# Side chains at a minibinder–endolysin interface

Target, an endolysin or possibly one domain of it: MMKTGKRGIALMHGFEDCRLRAYPDPKTGGKPYTIGWGNTQYADGRPVGPNDVISQARADEEFVFDLITFETMIDKAVKVPLTQNQFDALVSIVYNVGPGSKYKSGILRLKNGQPSTLLRLLNAGDYKGAADQFDVWISKGSAVENGLRRRRAAEKALFLDKSA

Starting minibinder, 64 residues: DAEKIREFIEKLSEIVEKLSKIYPPEVLKEFVKKEVKIFKKKSGLSDEEAKRIEKAMFEIIDML

Computed backbone of the complex, before any changes:
């Protein structure tokens, strides 16, 4: 099973501020609150409270567990060879968008159980088509659209970078 | 320590993926709870570490 490399970690840390004090969702002005490297709930399922504070060490531990989770999901979902750069780019977009489940569509599956177009193209060996699909996951029309476009562009560039 | 946990999640995920062809998610999650409890006891993990492994496995099951 592949592990996230330095380029993937740097990319994610560059776009995910580590906040040790909980802060509100910019869309709602309240719940869900976010802490650490982007978590809205703790391991036991308890949601982040508005006045929660955690240590840097705890934030980093949660990040490592999240990486192991997403690395494992990608290993199960992707049926074609990946370079380290491609793997790191996939981890980054899954971390930000989510893997998907029957409750919410994501990079690895849609609510209806089908793979996303990105994953379907990737598993068909269409790496360039998969790369183009990064541009789709931008929350079009939302206040966060422009920020997500920049992040998807950086992730896509890493995915296409042959220097691995 | 992290490597032991990664190895456990990797191996348990292989088993769970195979079982997912037969059993629904709620059955798989109960199986995971039992396996994590055994691993916690055998490896001397804290309650918090065991809950983190369990959470990771539940998310993997929900994605499968």
């Amino acid at each position: 099973m592949m592990k996230t490399g330095k380029r993937g970690i740097a990319l994610m840390h560059g776009f995910e501020d580590c906040r040790l004090r909980a802060y509100p969702d910019p869309k709602t002005g309240g719940k869900p609150y976010t802490i650490g490297w982007g978590n809205t709930q703790y391991a036991d399922g308890r949601p982040v409270g508005p006045n929660d504070v955690i240590s840097q060490a705890r934030a980093d531990e949660e990040f490592v567990f999240d990486l192991i989770t997403f690395e494992t999901m990608i290993d199960k979902a992707v049926k074609v060879p990946l370079t380290q750069n491609q793997f790191d780019a996939l981890v980054s977009i899954v971390y930000n968008v989510g893997p998907g489940s029957k409750y919410k569509s994501g990079i690895l599956r849609l609510k209806n159980g089908q793979p996303s177009t990105l994953l379907r193209l990737l598993n068909a060996g269409d790496y360039k088509g998969a790369a183009d699909q990064f541009d789709v996951w931008i929350s079009k029309g939302s206040a966060v659209e422009n920020g997500l476009r920049r992040r998807r562009a950086a992730e896509k560039a890493l995915f296409l970078d042959k220097s691995a | 320590d992290a490597e032991k946990i990664r190895e456990f999640i990797e191996k348990l995920s292989e088993i769970v993926e195979k079982l997912s062809k037969i059993y629904p998610p709620e059955v798989l999650k109960e199986f995971v709870k039992k396996e994590v409890k055994i691993f916690k006891k055998k490896s001397g993990l804290s309650d918090e570490e065991a809950k983190r492994i369990e959470k990771a496995m539940f998310e993997i099951i929900d994605m499968l």

The site centred on a helical stretch of the target from R58 to K76. Its middle offered a largely nonpolar surface made of V64, F65, I68, T69, T72 and M73, bordered by charged side chains. The target's N-terminus and its loops around A43 and L108 completed the site, and the binder lay across it with helices 1 and 3. All structures and outcomes here were computed, and none was checked by experiment.

Each variant was made from the running best and compared with it, beginning with the starting design.

## The charged rim

The first variant was E3→R + E17→D, both in binder helix 1. E3 had formed a salt bridge with target K3, while E17 had rested against target K76 and paired with its charge. The variant ranked about level with the start and was not kept. R3 found no lasting partner and D17 only grazed K76, which suggested that those salt bridges contributed little.

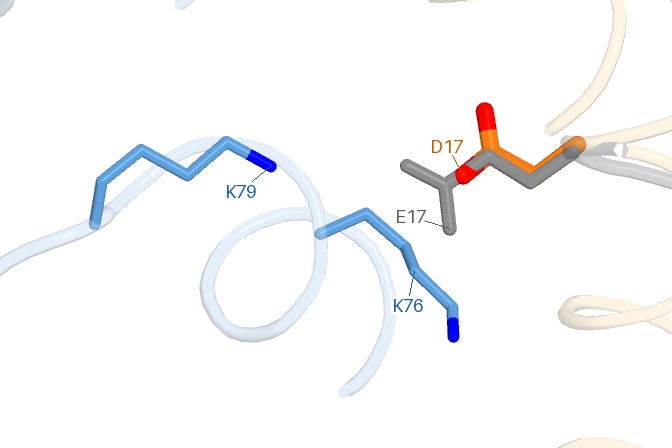
Binder E17→D beside target K76 and K79, with the old side chain in gray, the new one in orange and target residues in blue. Each close-up shows one of several predicted models, with close polar atoms joined by dashes; the text follows the consensus of the predictions, so the two can differ.

K11→G removed a helix 1 side chain that had made no steady contact with the target. The mutation was predicted to be harmless, but brought no gain and was set aside. G11 made no steady contact either. Glycine tends to destabilize helices, though any such cost did not show here.

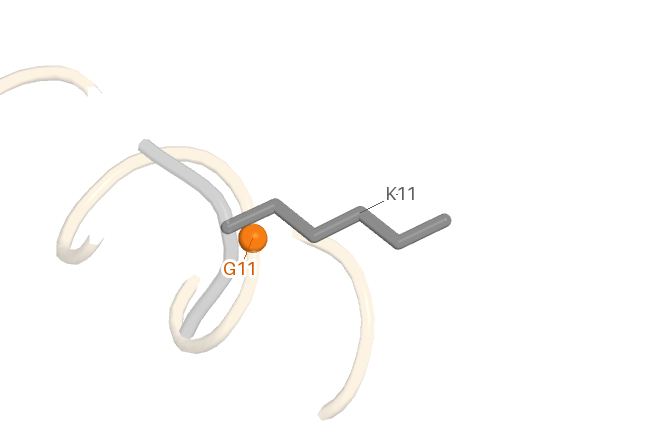
Binder K11→G, with no target residue near enough to be drawn.

In binder helix 3, E48→A + E59→K replaced two glutamates. E48 had formed a salt bridge with target R58 while lying near the like charge of target E62, and E59 had brushed target T69 and M73. The ranking hardly moved, so the start remained the running best. A48 lost touch with the target, while K59 settled against M73 and binder I60 ceased to pack there. At position 48, losing an attraction and a repulsion together may have evened out.

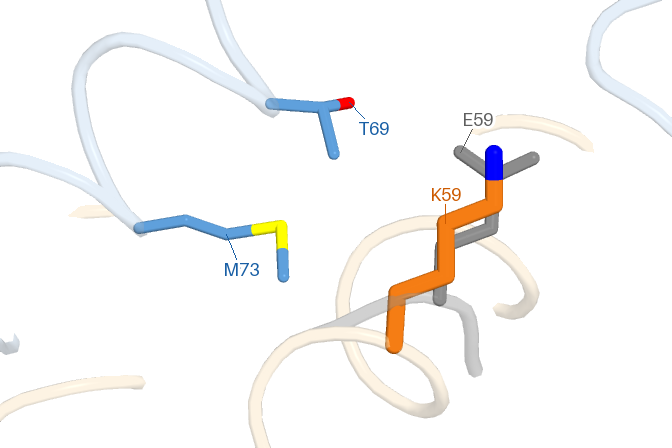
Binder E59→K with target T69 and M73.

## Helix 1 and the target's N-terminus

The next variant carried E10→K + E17→F. Binder E10 had lain against target M1 and hydrogen-bonded to its backbone, and binder E17 had its salt bridge to target K76. This pair ranked far worse. K10 and F17 still touched the same partners, but both polar interactions were gone, and binder R52 traded its salt bridge with target E61 for one with D66. The lost polar interactions were a plausible cause, although the damage could not be divided between the mutations.

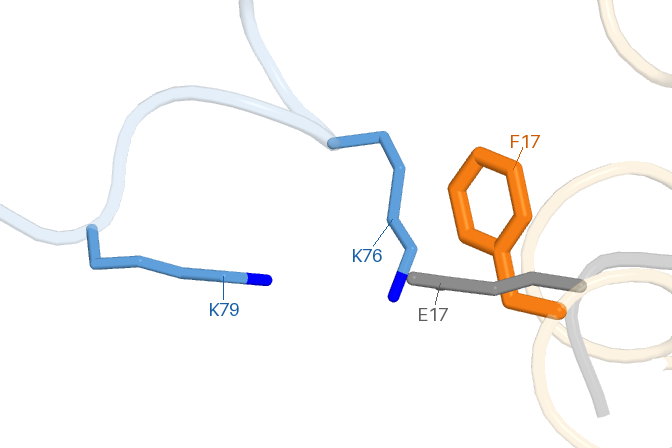
Binder E17→F with target K76 and K79.

R6→E + E48→M altered both contacting helices. Binder R6 had packed against target K3 and I68 and formed a salt bridge with target E71, despite the nearby positive charge of K3. Binder E48 had paired with target R58. The combination was predicted to be very harmful. The binder could no longer be placed reliably on the target, leaving no new contacts to interpret.

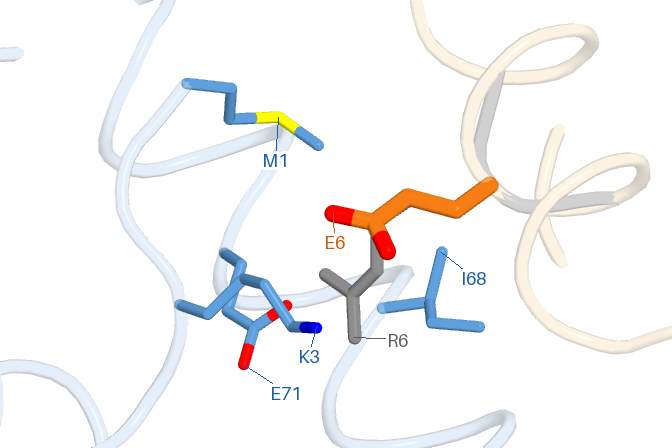
Binder R6→E, laid onto the earlier design's pose, with target M1, K3, I68 and E71.

R6→E was then made alone, reversing the binder charge that had faced target E71. It too ranked far worse, again with no dependable binding arrangement. This mutation was therefore enough to do the damage, probably because it turned attraction to E71 into repulsion and shortened the side chain that had covered target I68.

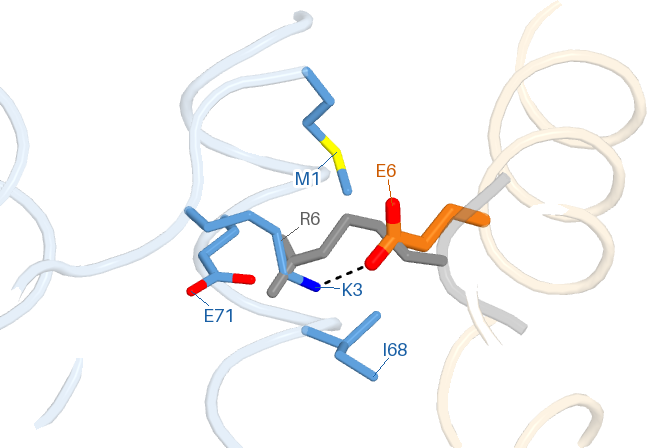
Binder R6→E with target M1, K3, I68 and E71.

E3→I put a branched hydrocarbon in place of the binder glutamate paired with target K3. The ranking was essentially unchanged, and the mutation was not carried forward. I3 had no stable target contact, while binder R6 gained a hydrogen bond to the backbone of target M2. Once more, the salt bridge at position 3 appeared dispensable.

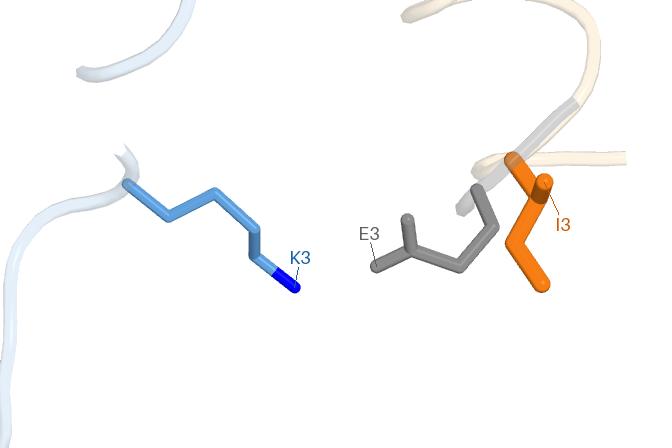
Binder E3→I with target K3.

In R6→E + E59→Q, the binder lost the arginine paired with target E71 and the glutamate that had skimmed target T69 and M73. The variant ranked far below the running best, and its placement was uncertain. R6→E had already done this alone, so Q59 evidently offered no rescue.

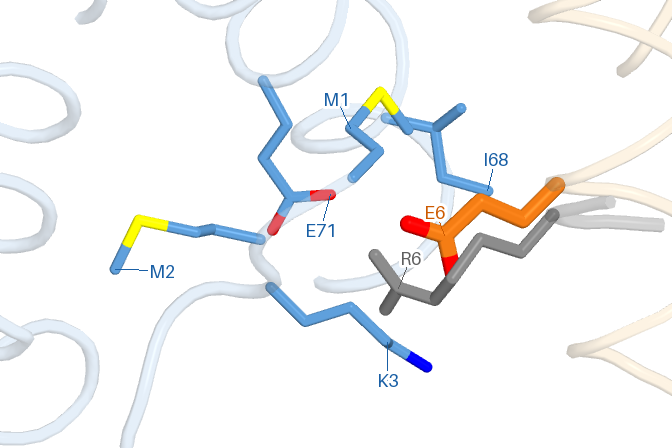
Binder R6→E with target M1, M2, K3, I68 and E71.

## Along the target helix, from K76 to V64

E14→N + E59→D shortened two peripheral binder side chains. E14, in helix 1, had only just reached target K76, and E59 had lightly touched target T69 and M73. The variant ranked better and became the running best. N14 hydrogen-bonded to K76, whereas D59 merely grazed M73. Binder E17 also gained a salt bridge to target K79, and binder E48 and R52 drew closer to target D44. The new hydrogen bond may have helped, but neither mutation was tested alone.

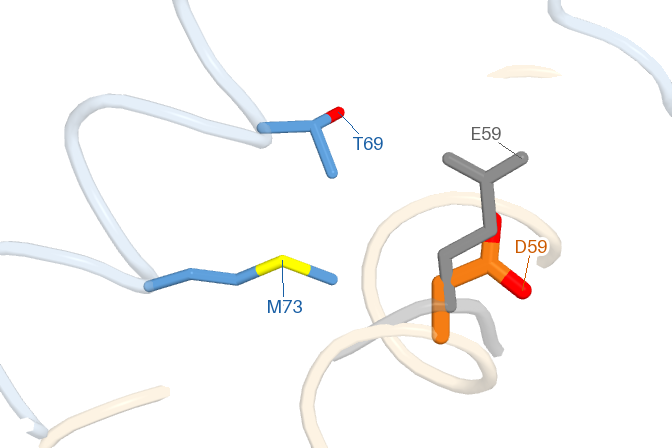
Binder E59→D with target T69 and M73.

E10→V + L64→V introduced two valines. Binder E10 had held the backbone of target M1, and L64, at the binder's C-terminal tip, had leaned on target K76. Together they were predicted to be strongly harmful. V10 still touched M1, but its side chain could not hydrogen-bond, and binder V64 scarcely reached K76. Either loss could have mattered, as could valine's modest tendency to form helices.

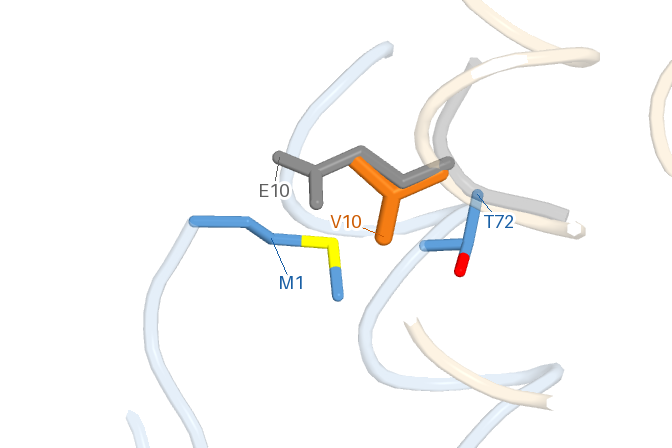
Binder E10→V with target M1 and T72.

Another helix 1 variant was R6→Y + S13→P. Binder R6 had spanned target K3, I68 and E71, while S13 had made only glancing contact with target T72 and K76. It ranked far worse, and no trustworthy pose emerged. Tyrosine could not supply the salt bridge and proline was likely to disrupt the helix, so either might have been responsible.

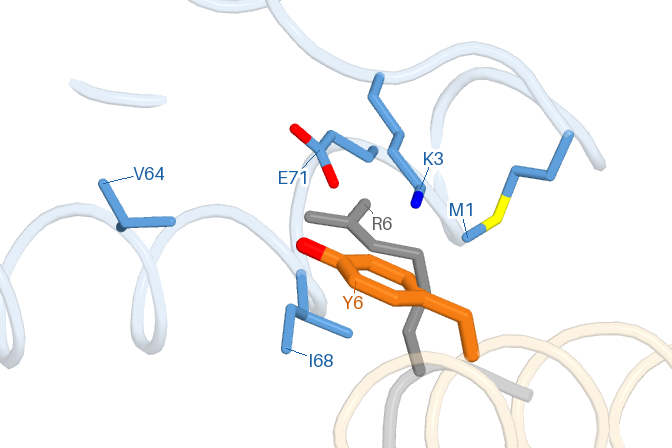
Binder R6→Y with target M1, K3, V64, I68 and E71.

E17→D returned as a single mutation. In the running best, binder E17 had packed against target K76 and formed salt bridges with both K76 and K79. The mutation was predicted to be helpful and was carried forward. D17 stayed against K76 but made neither salt bridge, so the contacts did not explain the gain. Its earlier, neutral showing had come alongside E3→R and without N14 and D59, which suggested that its value depended on context.

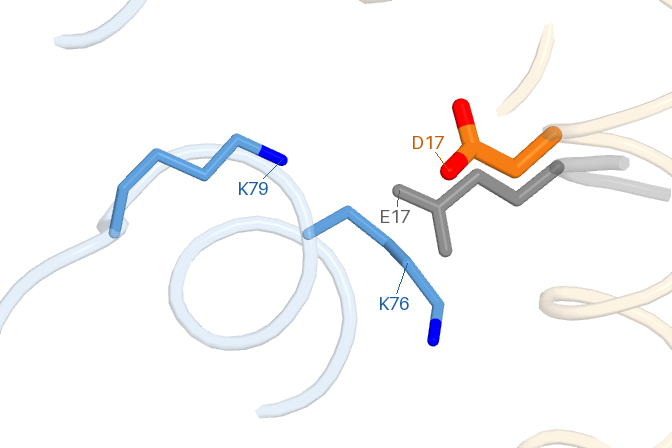
Binder E17→D with target K76 and K79.

Near the start of helix 1, A2→I enlarged a binder residue that had barely reached target I68. This variant ranked better and took over as the running best. I2 nestled against target V64, F65 and I68. The larger side chain probably buried nonpolar surface that alanine had left exposed, extending the patch covered by binder I5 and I9.

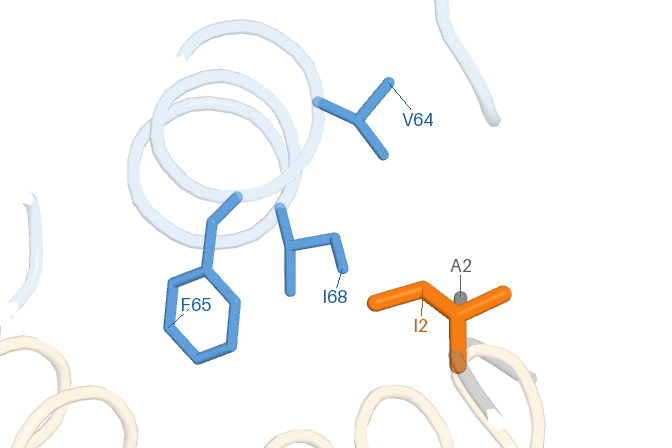
Binder A2→I with target V64, F65 and I68.

R6→K exchanged one positive side chain for another where the binder had contacted target K3, I68 and E71. It ranked worse. K6 kept the E71 salt bridge and the I68 contact, but lay against target M1 instead of K3, and binder E10 lost its hydrogen bond to the M1 backbone. Positive charge seemed to preserve the pose, while arginine's reach and shape may have better suited the neighbouring interactions.

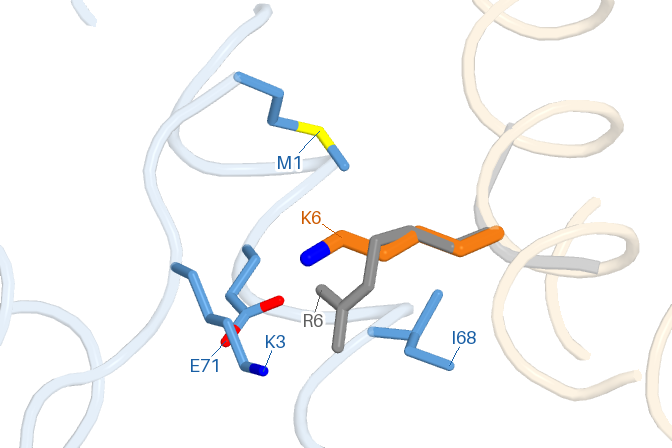
Binder R6→K with target M1, K3, I68 and E71.

## Helix 3 and the margins of the site

I60→S + M63→E changed the far end of binder helix 3. I60 had rested on target T72 and M73, and M63 on target M73 and L108. The pair was predicted to be severely harmful, and the binder had no reliable position on the target. A small polar residue and a charged one probably could not maintain this hydrophobic patch, though their separate effects were unknown.

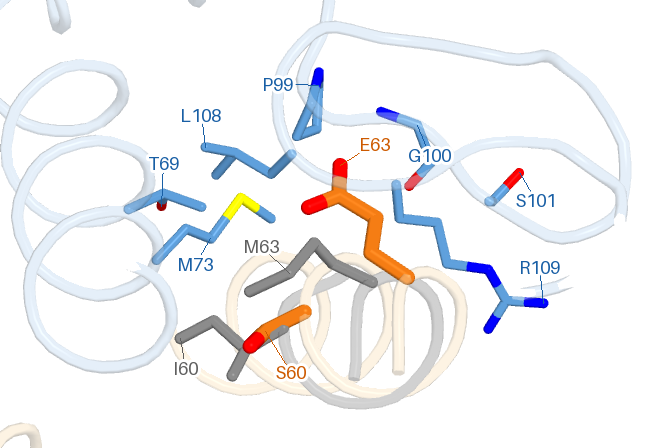
Binder I60→S + M63→E, laid onto the earlier design's pose, with target T69, M73, P99, G100, S101, L108 and R109.

Back in helix 1, E10→K alone replaced the binder glutamate that had touched target M1 and hydrogen-bonded to its backbone. The result ranked worse than the running best. K10 retained the contact without the hydrogen bond, and packing was lost between binder I9 and target F65 and between binder R52 and target D44. Every variant that replaced E10 had fallen in rank, consistent with a preference for a hydrogen-bond acceptor there.

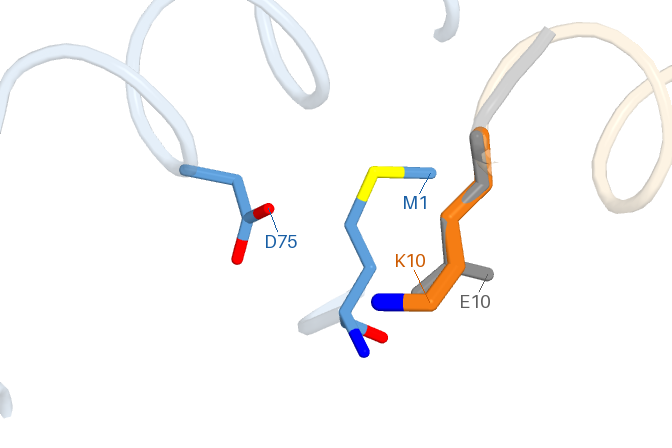
Binder E10→K with target M1 and D75.

K51→Q + D59→T neutralized two charges in binder helix 3. K51 had lightly touched target A43 and D44, as D59 had target T69 and M73. The variant ranked far worse. Q51 remained marginal and T59 packed more closely on T69 and M73, while binder I9 slipped from target F65 and binder R52 from target D44. These modest shifts did not account for so large a drop, and neither mutation could be singled out.

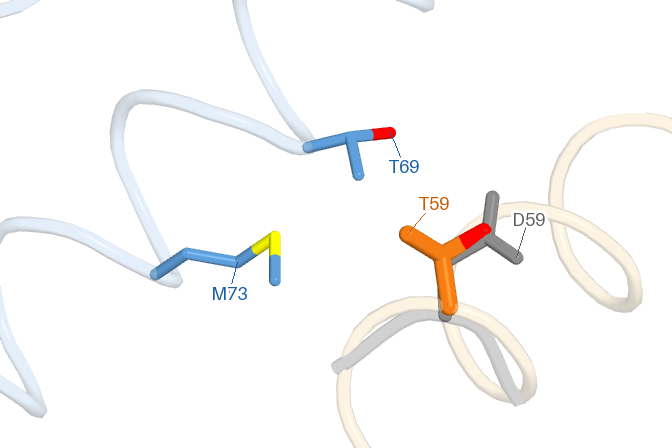
Binder D59→T with target T69 and M73.

R52→H + K55→S involved the binder residues facing the target loop around A43. R52 had packed against target A43, D44, E61 and F65, with salt bridges to E61 and E62 and the like charge of R58 nearby. K55 had hydrogen-bonded to target Q41 and lain along A43, D44 and G45. The pair was predicted to be harmful and was dropped. H52 kept much of the packing but no salt bridge, and S55 reached only A43, hydrogen-bonding to its backbone. Long, positive side chains probably suited this acidic region better, although the two mutations were not separated.

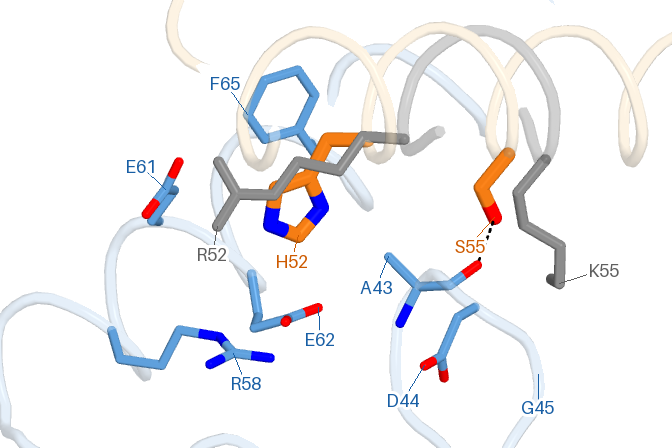
Binder R52→H + K55→S with target A43, D44, G45, R58, E61, E62 and F65.

## The interface as a whole

The best design overall carried A2→I + E14→N + E17→D + E59→D. It ranked far better than the start, and its interface was predicted with confidence.

Final sequence: DIEKIREFIEKLSNIVDKLSKIYPPEVLKEFVKKEVKIFKKKSGLSDEEAKRIEKAMFDIIDML

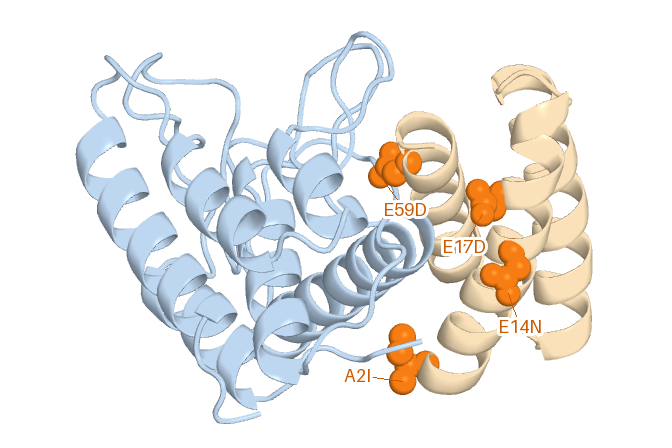
The whole final complex, with the target in pale blue, the binder in pale orange and the side chains that differ from the start as orange spheres.

The predictions favored a binder that covered the target helix with hydrophobic side chains. Binder I2, I5 and I9 lay over the target surface around F65 and I68, while binder A56, I60 and M63 covered target T69, T72, M73 and L108. The clearest evidence was for isoleucine over alanine at position 2. I60 and M63 were tested only together, and I5, I9 and A56 were never varied.

Around that core, the predictions favored arginine at binder position 6, facing target E71, and glutamate at position 10, reaching the backbone of target M1. Paired mutations supported long, positive residues at binder positions 52 and 55, as well as N14 beside target K76 together with D59. The short D17 was preferred once N14 and D59 were present. Binder positions 3, 11 and 48 tolerated the replacements tried, so a modelled salt bridge did not always mark an important residue.

The changes to avoid, by these predictions, were replacing binder R6 (especially with an acid), giving up the hydrogen bond of E10, making positions 60 and 63 both polar, shortening R52 and K55 together, and combining Q51 with T59. Proline at binder position 13, phenylalanine at 17 and valine at 64 remained suspect, but each had appeared only alongside a mutation at position 6 or 10.